Recognition of a DUF2262 protein by a designed nanobody

The target was a DUF2262 domain-containing protein from Eubacteriales, possibly represented here by a single domain. The nanobody's site lay across several strands and adjoining loops, where acidic side chains mingled with hydrophobic ones. All structures and effects on binding were predicted by computer, and none was measured.

Target sequence: MIKFDEELELYTTEIDGVIFTWEEEPPKDAEEQAAEAAANYRERLPEIIAFMLPSLRQMYGEVTAEEAARKIGRPSIDLDAGQVSYCEQRFDDMHIFSFEFSGDDFQELDYLSIDG

Starting nanobody: DVQLVESGGGLVQPGGSLRLSCAASESIRSFVFIAWYRQGPGEQRELVAVIDFTLKTKYADSVKGRFTISRDNAKNMVYLLMSNLRPEDTAVYYCNRGERYPWGQGTQVTVSS

Folding the sequences together gives this model.
């Protein structure tokens, strides 16, 4: 169920460990869209990890796919912006990981950032 | 393009305080994060403090306990409260939503006796 978080001033929900946010009141089918995106994220997670691994290895050294899956934490997804972020990653105390996607199922991934 | 404009810098004595402001031209609530960076004379720009969209904050070790980042969503403002300033904090300070985005002009902080 999508709720407005007054402290964040965002609409939010969490489905199967995936956080979704909207800046404005979401469309009436937003929960269905989010549920589909969460399922697609889960299905595509191995490919998402493979996309992230070269940058993670450059920054943190030896990193396996298993370690990355364990340490990136819960994703936050902004469906309107086409952006995934990891504010709860456990590789260090300073950075936030993010990337952009297009399409409905995370097939096109771009602009991986390890930044803060 | 959202513009972020820094202000509030100045000349201050060691041990002093300043509050920097980052004014956004549009809503910043859904930005993944906003961060303060600084660049000292002859140095590379370095990350100082981060506030993410969940309002969690992170700090470089050199400023922990002395600097506080915060935001005011109603005003589209991000702040950096700097306390117990030291000469090594002298730098141009920038706010940005990430290093790949355009930089503003920054605001000069000078800590000198």
């Amino acid at each position: 169920m999508i709720k407005f978080d007054e402290e964040l001033e965002l609409y939010t929900t969490e489905i199967d460990g995936v956080i979704f946010t909207w800046e404005e009141e979401p469309p009436k089918d937003a929960e269905e869209q989010a549920a589909e995106a969460a399922a697609n994220y889960r299905e595509r997670l191995p490919e998402i990890i493979a996309f992230m691994l070269p940058s993670l290895r450059q920054m943190y050294g030896e990193v396996t796919a298993e370690e990355a899956a364990r340490k990136i934490g819960r994703p936050s997804i902004d469906l309107d912006a086409g952006q995934v972020s990891y504010c709860e990653q456990r590789f260090d105390d300073m950075h936030i990981f993010s990337f952009e996607f297009s399409g409905d199922d995370f097939q096109e991934l771009d602009y991986l950032s390890i930044d803060g | 393009d959202v513009q972020l404009v820094e202000s509030g810098g100045g000349l201050v004595q060691p041990g002093g305080s300043l509050r920097l402001s980052c004014a956004a031209s549009e809503s910043i609530r859904s930005f993944v994060f906003i961060a303060w960076y600084r660049q000292g004379p002859g140095e590379q720009r370095e990350l100082v403090a981060v506030i993410d969209f969940t309002l969690k904050t992170k700090y470089a070790d050199s400023v922990k306990g002395r600097f506080t980042i915060s935001r005011d969503n109603a005003k589209n403002m991000v702040y950096l409260l700097m306390s117990n300033l030291r000469p090594e904090d002298t730098a141009v300070y920038y706010c940005n939503r990430g290093e790949r985005y355009p930089w503003g002009q920054g605001t000069q902080v000078t800590v000198s006796s």

Both chains were numbered sequentially, without an antibody numbering scheme. Every mutation was in the nanobody, and each mutant was compared with its parent, the best design up to that point.

The first mutant combined p.Val50Gly in CDR2 with p.Arg100Ile in CDR3. Val50 had grazed target Met94 and Ile96, while Arg100 formed a salt bridge with target Glu100. The pair was computed to be strongly unfavorable, and no reliable binding mode emerged. Isoleucine cannot pair with a carboxylate and glycine leaves a gap, so either could have been responsible.

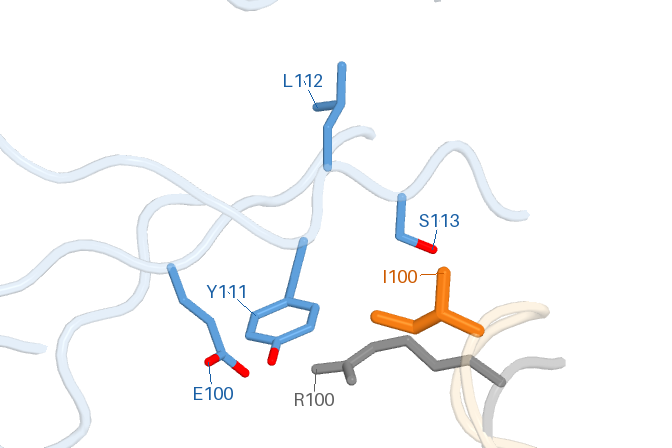
The p.Arg100Ile mutation near target Glu100 and Tyr111, with the old side chain gray, the new one orange and target residues blue. The close-ups each come from a single predicted structure, whose polar contacts are dashed; the description keeps to bonds found in a majority of the models.

Next came p.Arg29Lys in CDR1 and p.Phe53Leu in CDR2. Arg29 had made salt bridges to target Glu9, Glu23 and Glu24, and Phe53 lay against target Leu10, Thr21, Ser76 and Cys87. This mutant underperformed in silico. Lys29 stayed in contact but formed no salt bridges, and Leu53 only brushed target Leu8 and Leu10. Leucine may have been too short for the surface the ring had covered.

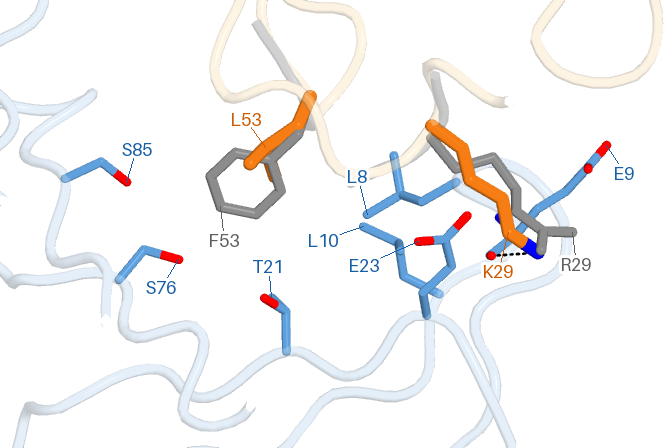
The p.Arg29Lys and p.Phe53Leu mutations beside target Glu9, Leu10 and Glu23.

Two CDR2 lysines were exchanged in p.Lys56His and p.Lys58Val. Lys56 had no stable partner, whereas Lys58 rested on target Met94 and hydrogen-bonded to the backbone of target His95. The mutant underperformed badly in silico and could not be placed with confidence. Lys58 seemed the likelier loss, since valine has neither its reach nor its hydrogen-bond donor.

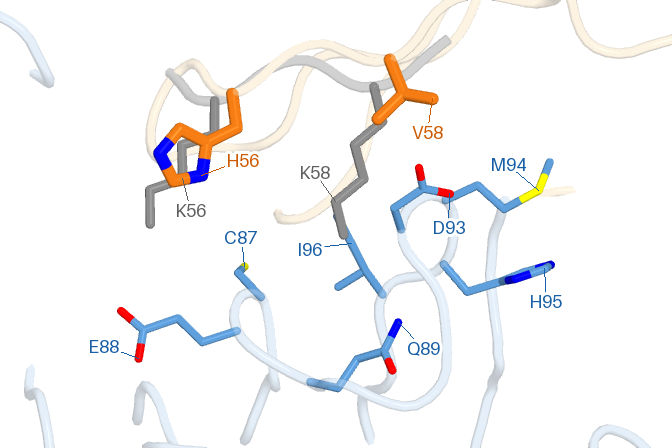
The p.Lys56His and p.Lys58Val mutations near target Asp93, Met94 and His95.

Another mutant paired p.Ile34Thr in CDR1 with p.Glu99Ser in CDR3. Ile34 made no lasting target contact. Glu99 hydrogen-bonded through its backbone to target Asp115, with the two carboxylates close together. The combination was computed to be favorable and became the parent. Ser99 kept the backbone bond and added another to that aspartate, while nanobody Arg100 gained contact with target Tyr111. Relief of charge repulsion was a plausible explanation, although Thr34, still without a partner, may have helped indirectly.

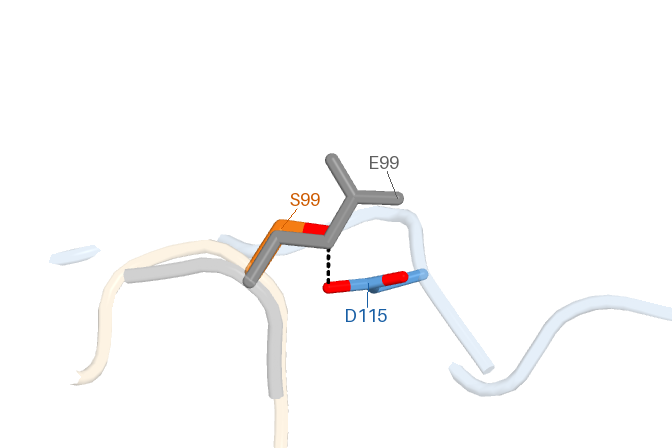
The p.Glu99Ser mutation beside target Asp115.

On this parent, p.Val50Glu and p.Lys58Leu altered a valine touching target Gly116 and the lysine held by target Met94 and His95. A heavily unfavorable effect was computed, with no dependable model of the complex. The mutations added an acid and removed a base opposite an acidic target, and leucine could not reproduce the lysine's hydrogen bond.

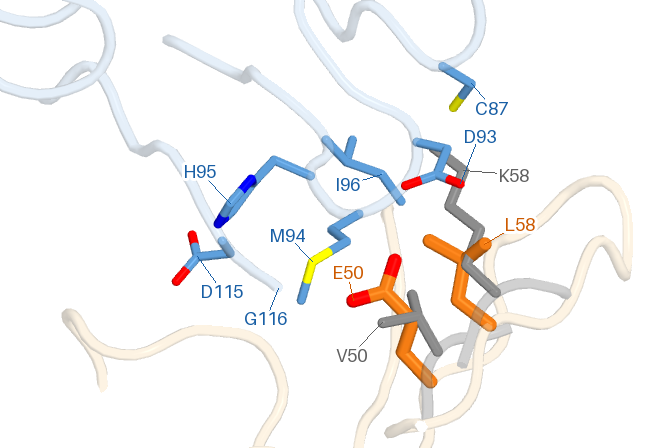
The p.Val50Glu and p.Lys58Leu mutations near target Met94, His95 and Gly116.

The mutations p.Phe33Met in CDR1 and p.Thr54Trp in CDR2 followed. Phe33 had covered target Ile96, Asp115 and Gly116, and Thr54 lightly touched target Leu8. In silico, the mutant underperformed by a wide margin. Met33 kept the same partners and Trp54 reached target Leu8, Thr12, Ile19 and Cys87, but nanobody Tyr37 lost its hydrogen bonds to target Asp115 and Gly116. The bulky indole may have gained its contacts by shifting the rest of the interface.

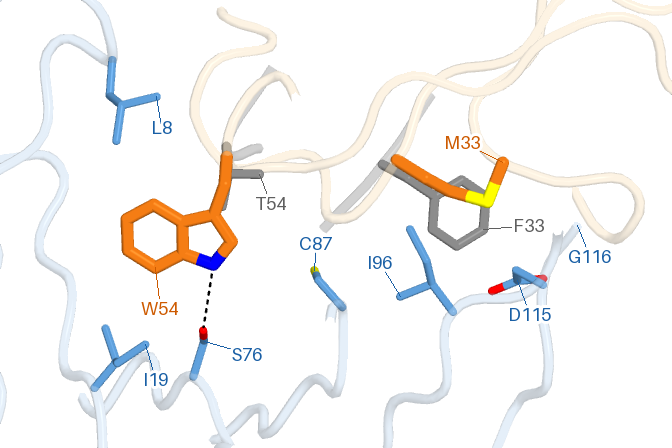
The p.Phe33Met and p.Thr54Trp mutations among target Leu8, Ile19, Cys87 and Ile96.

Both interface phenylalanines changed in p.Phe33Tyr and p.Phe53Leu, one over target Ile96, Asp115 and Gly116, the other against target Thr21, Ser76 and Cys87. The result was computed to be markedly unfavorable. Tyr33 retained its contacts and added a hydrogen bond to the target Gly116 backbone, while Leu53 again made only glancing contact. Poor packing by leucine could explain both mutants carrying it, though a cost from the new hydroxyl was not excluded.

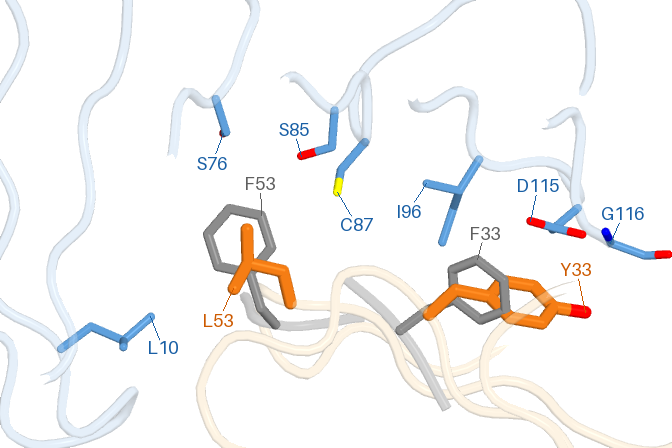
The p.Phe33Tyr and p.Phe53Leu mutations near target Leu10, Cys87, Ile96 and Gly116.

Tyrosines were introduced by p.Asp52Tyr in CDR2 and p.Arg100Tyr. Asp52 had sat against target Cys87 and Ile96, while Arg100 paired with target Glu100 and leaned on target Tyr111. This mutant severely underperformed in silico, leaving its orientation uncertain. The salt bridge was again forfeited, and a ring at position 52 may have been too large.

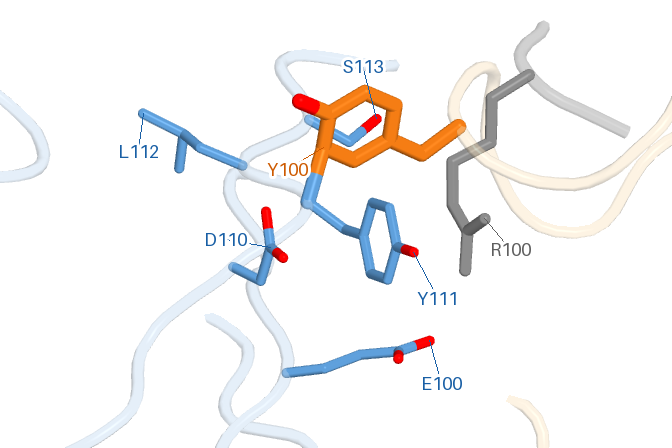
The p.Arg100Tyr mutation near target Glu100 and Tyr111.

Then p.Arg29Lys was combined with p.Val50Tyr. In the parent, Arg29 contacted target Glu9 and Leu10 and bridged to target Glu23 and Glu24, while Val50 touched only target Gly116. The mutant outperformed its parent in silico and replaced it. Tyr50 spread over target Met94, Ile96 and Gly116 and hydrogen-bonded to the Met94 backbone. Lys29 bonded to the backbone of target Glu9 and Glu23. Nanobody Lys56 and Lys58 gained bonds to the backbone of target Cys87 and Asp93, respectively, although nanobody Tyr37 lost its hydrogen bonds. Tyrosine probably filled space that valine had left empty, and the salt bridges at position 29 appeared dispensable.

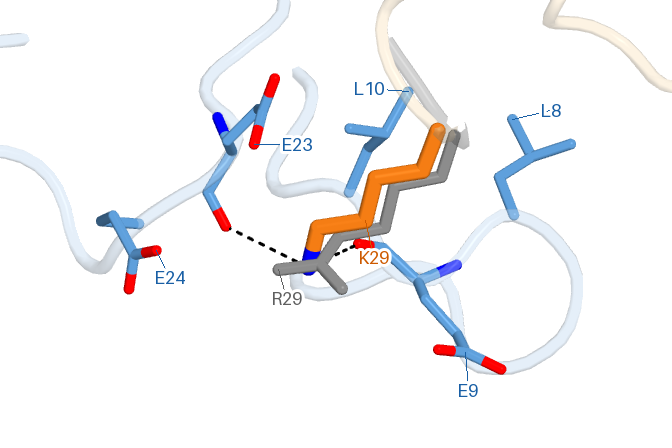
The p.Arg29Lys mutation beside target Glu9, Glu23 and Glu24.

The following mutant carried p.Val32Asp in CDR1 and p.Lys56Tyr. Val32 had rested on target Ser85, and Lys56 bonded to the target Cys87 backbone. The exchange was computed to be highly unfavorable, and no credible complex was obtained. Burying a carboxylate in place of valine could have been costly, as could losing the lysine's bond.

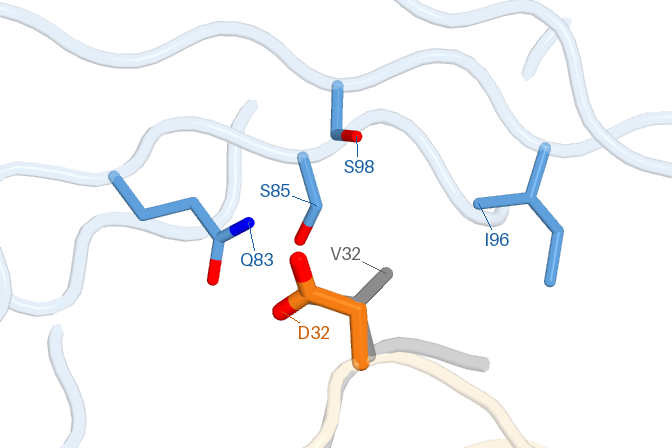
The p.Val32Asp mutation, overlaid on the parent's pose, near target Gln83 and Ser85.

With p.Leu55Ile in CDR2 and p.Tyr101Asn in CDR3, the affected residues were a leucine lying on target Glu7 and Leu8 and a tyrosine scarcely touching target Glu100. The mutant greatly underperformed in silico and had no well-defined pose. Such modest contacts did not explain the loss, though Tyr101 may have supported the shape of CDR3.

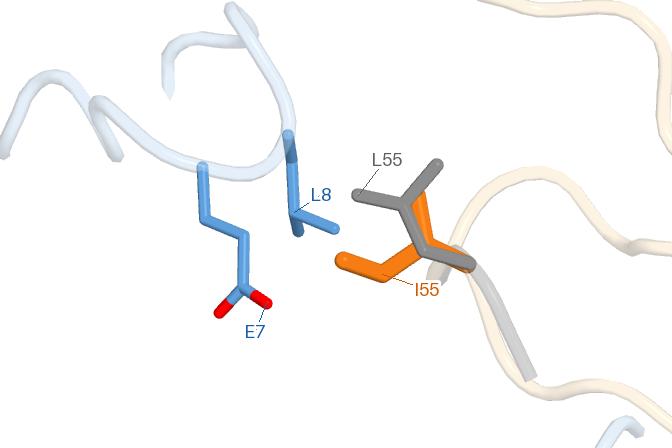
The p.Leu55Ile mutation beside target Glu7 and Leu8.

In p.Phe33Lys and p.Asp52Met, the ring over target Asp115 and Gly116 changed together with the aspartate against target Cys87 and Ile96. Computation found this pair strongly unfavorable and gave no trustworthy arrangement. A positive charge near the target's aspartate may have been a poor substitute for a flat packing surface, but methionine's part was unresolved.

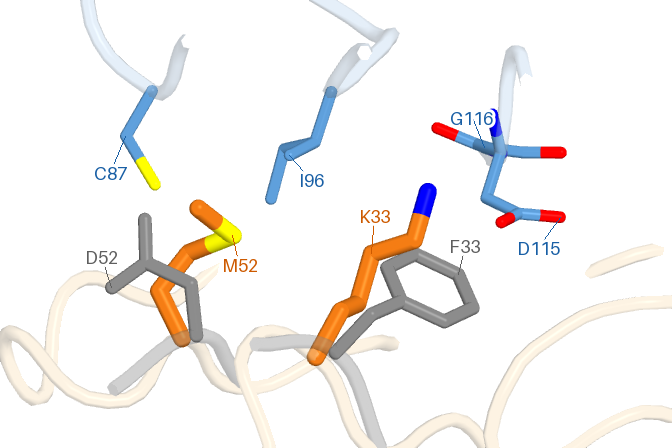
The p.Phe33Lys and p.Asp52Met mutations, overlaid on the parent's pose, near target Cys87, Ile96 and Asp115.

A further mutant joined p.Phe53Met with p.Ser99His. Phe53 had contacted target Ser76 and Cys87, and Ser99 made both backbone and side-chain hydrogen bonds to target Asp115. The effect was computed to be about neutral, and the parent was retained. Met53 lay against target Thr21 and Cys87, and His99 kept only the backbone bond. Methionine apparently reached farther than leucine, and serine's extra bond seemed inessential, unless the two effects canceled.

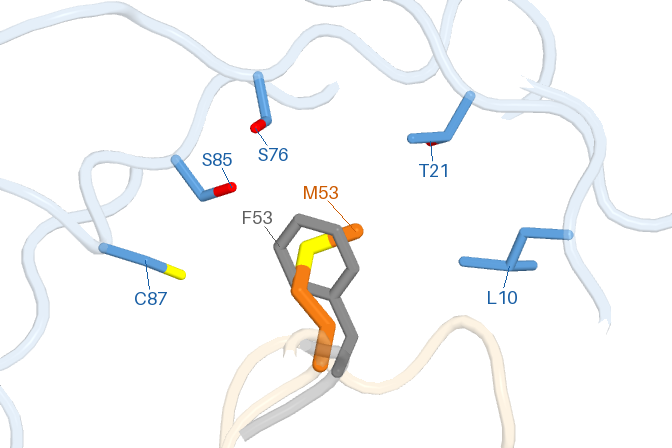
The p.Phe53Met mutation near target Thr21, Ser76 and Cys87.

Within CDR2, p.Asp52Leu and p.Leu55Ile changed the residues touching target Cys87 and Ile96 and target Glu7 and Leu8, respectively. Together they outperformed the parent in silico and were carried forward. Both kept their partners, while nanobody Thr54 gained a hydrogen bond to the target Glu7 backbone and framework Asn73 gained one to target Glu9. Nanobody Lys29 withdrew from target Glu9 and Leu10. Leucine probably suited its nonpolar neighbors better than aspartate had. The presence of Ile55 here also pointed to p.Tyr101Asn as the cause of the earlier loss.

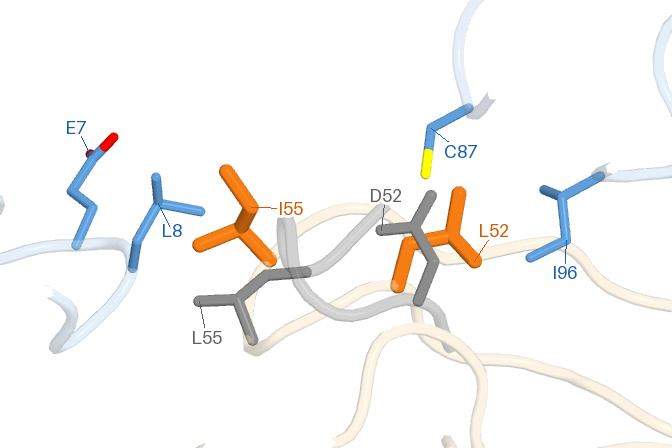
The p.Asp52Leu and p.Leu55Ile mutations beside target Glu7, Leu8, Cys87 and Ile96.

Charges were added by p.Ser30Lys in CDR1 and p.Thr54Asp. Ser30 had skimmed target Glu23 and Asp78, and Thr54 bonded to the target Glu7 backbone. This design substantially underperformed in silico. Lys30 leaned on target Glu23 without forming a salt bridge, and Asp54 lost the hydrogen bond, hardly touching the target. Repulsion from the target's nearby glutamates may have contributed.

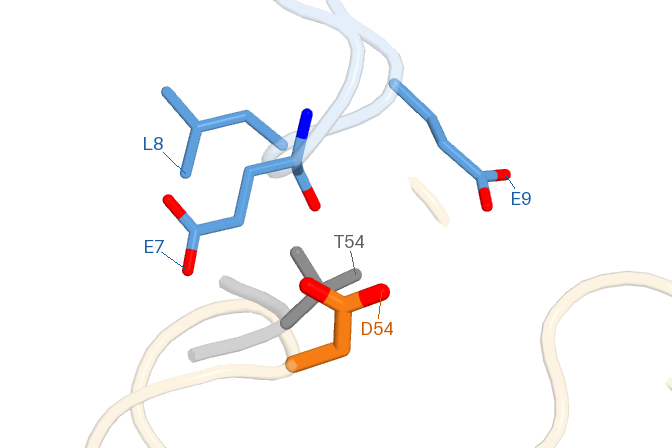
The p.Thr54Asp mutation near target Glu7, Leu8 and Glu9.

The CDR1 mutations p.Ser27Arg and p.Phe33Asn replaced a serine hydrogen-bonded to target Glu23 and the ring covering target Ile96, Asp115 and Gly116. They were computed to be very unfavorable, with no convincing binding geometry. Small, polar asparagine probably could not replace the ring, although arginine may also have fitted poorly.

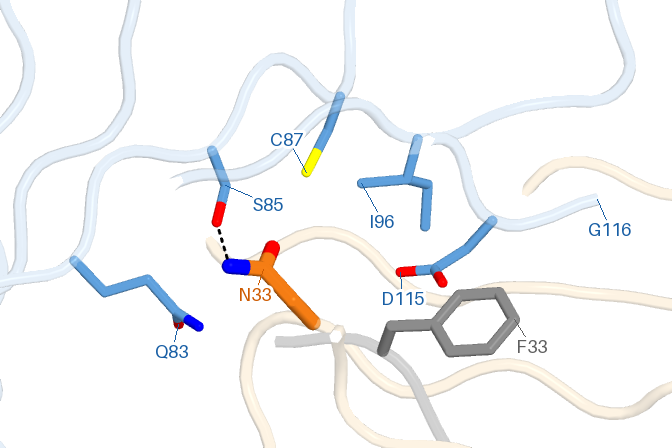
The p.Phe33Asn mutation near target Ile96, Asp115 and Gly116.

The best design overall carried p.Arg29Lys, p.Ile34Thr, p.Val50Tyr, p.Asp52Leu, p.Leu55Ile and p.Glu99Ser. It far outperformed the starting nanobody in silico, and its interface was predicted with confidence.

Final nanobody: DVQLVESGGGLVQPGGSLRLSCAASESIKSFVFTAWYRQGPGEQRELVAYILFTIKTKYADSVKGRFTISRDNAKNMVYLLMSNLRPEDTAVYYCNRGSRYPWGQGTQVTVSS

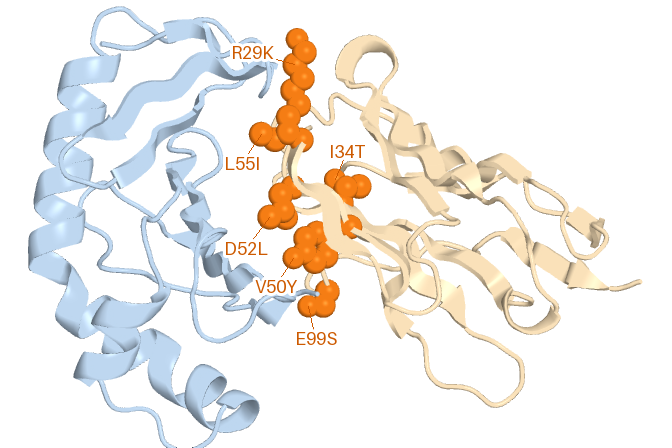
The final complex, with the target pale blue, the nanobody pale orange and side chains differing from the start as orange spheres.

The predictions favored a binder that covered target Cys87, Met94, Ile96 and Gly116 with well-fitted aromatic and aliphatic groups, here Phe33, Tyr50 and Leu52. Along the target's Glu7 to Leu10 stretch, they favored phenylalanine or possibly methionine at binder position 53, a small neutral hydrogen-bonding residue at 54 and an aliphatic one at 55. Positive charge appeared useful where it met a specific partner, with binder Lys58 at target Asp93 and binder Arg100 at target Glu100. Opposite target Asp115, an uncharged residue at binder position 99 was preferred.

The predictions argued against new acids at binder positions 32, 50 or 54, leucine at 53, tryptophan at 54, and replacement of Phe33, Lys58, Arg100 or Tyr101. Because the mutations came in pairs, each of these preferences remained an inference.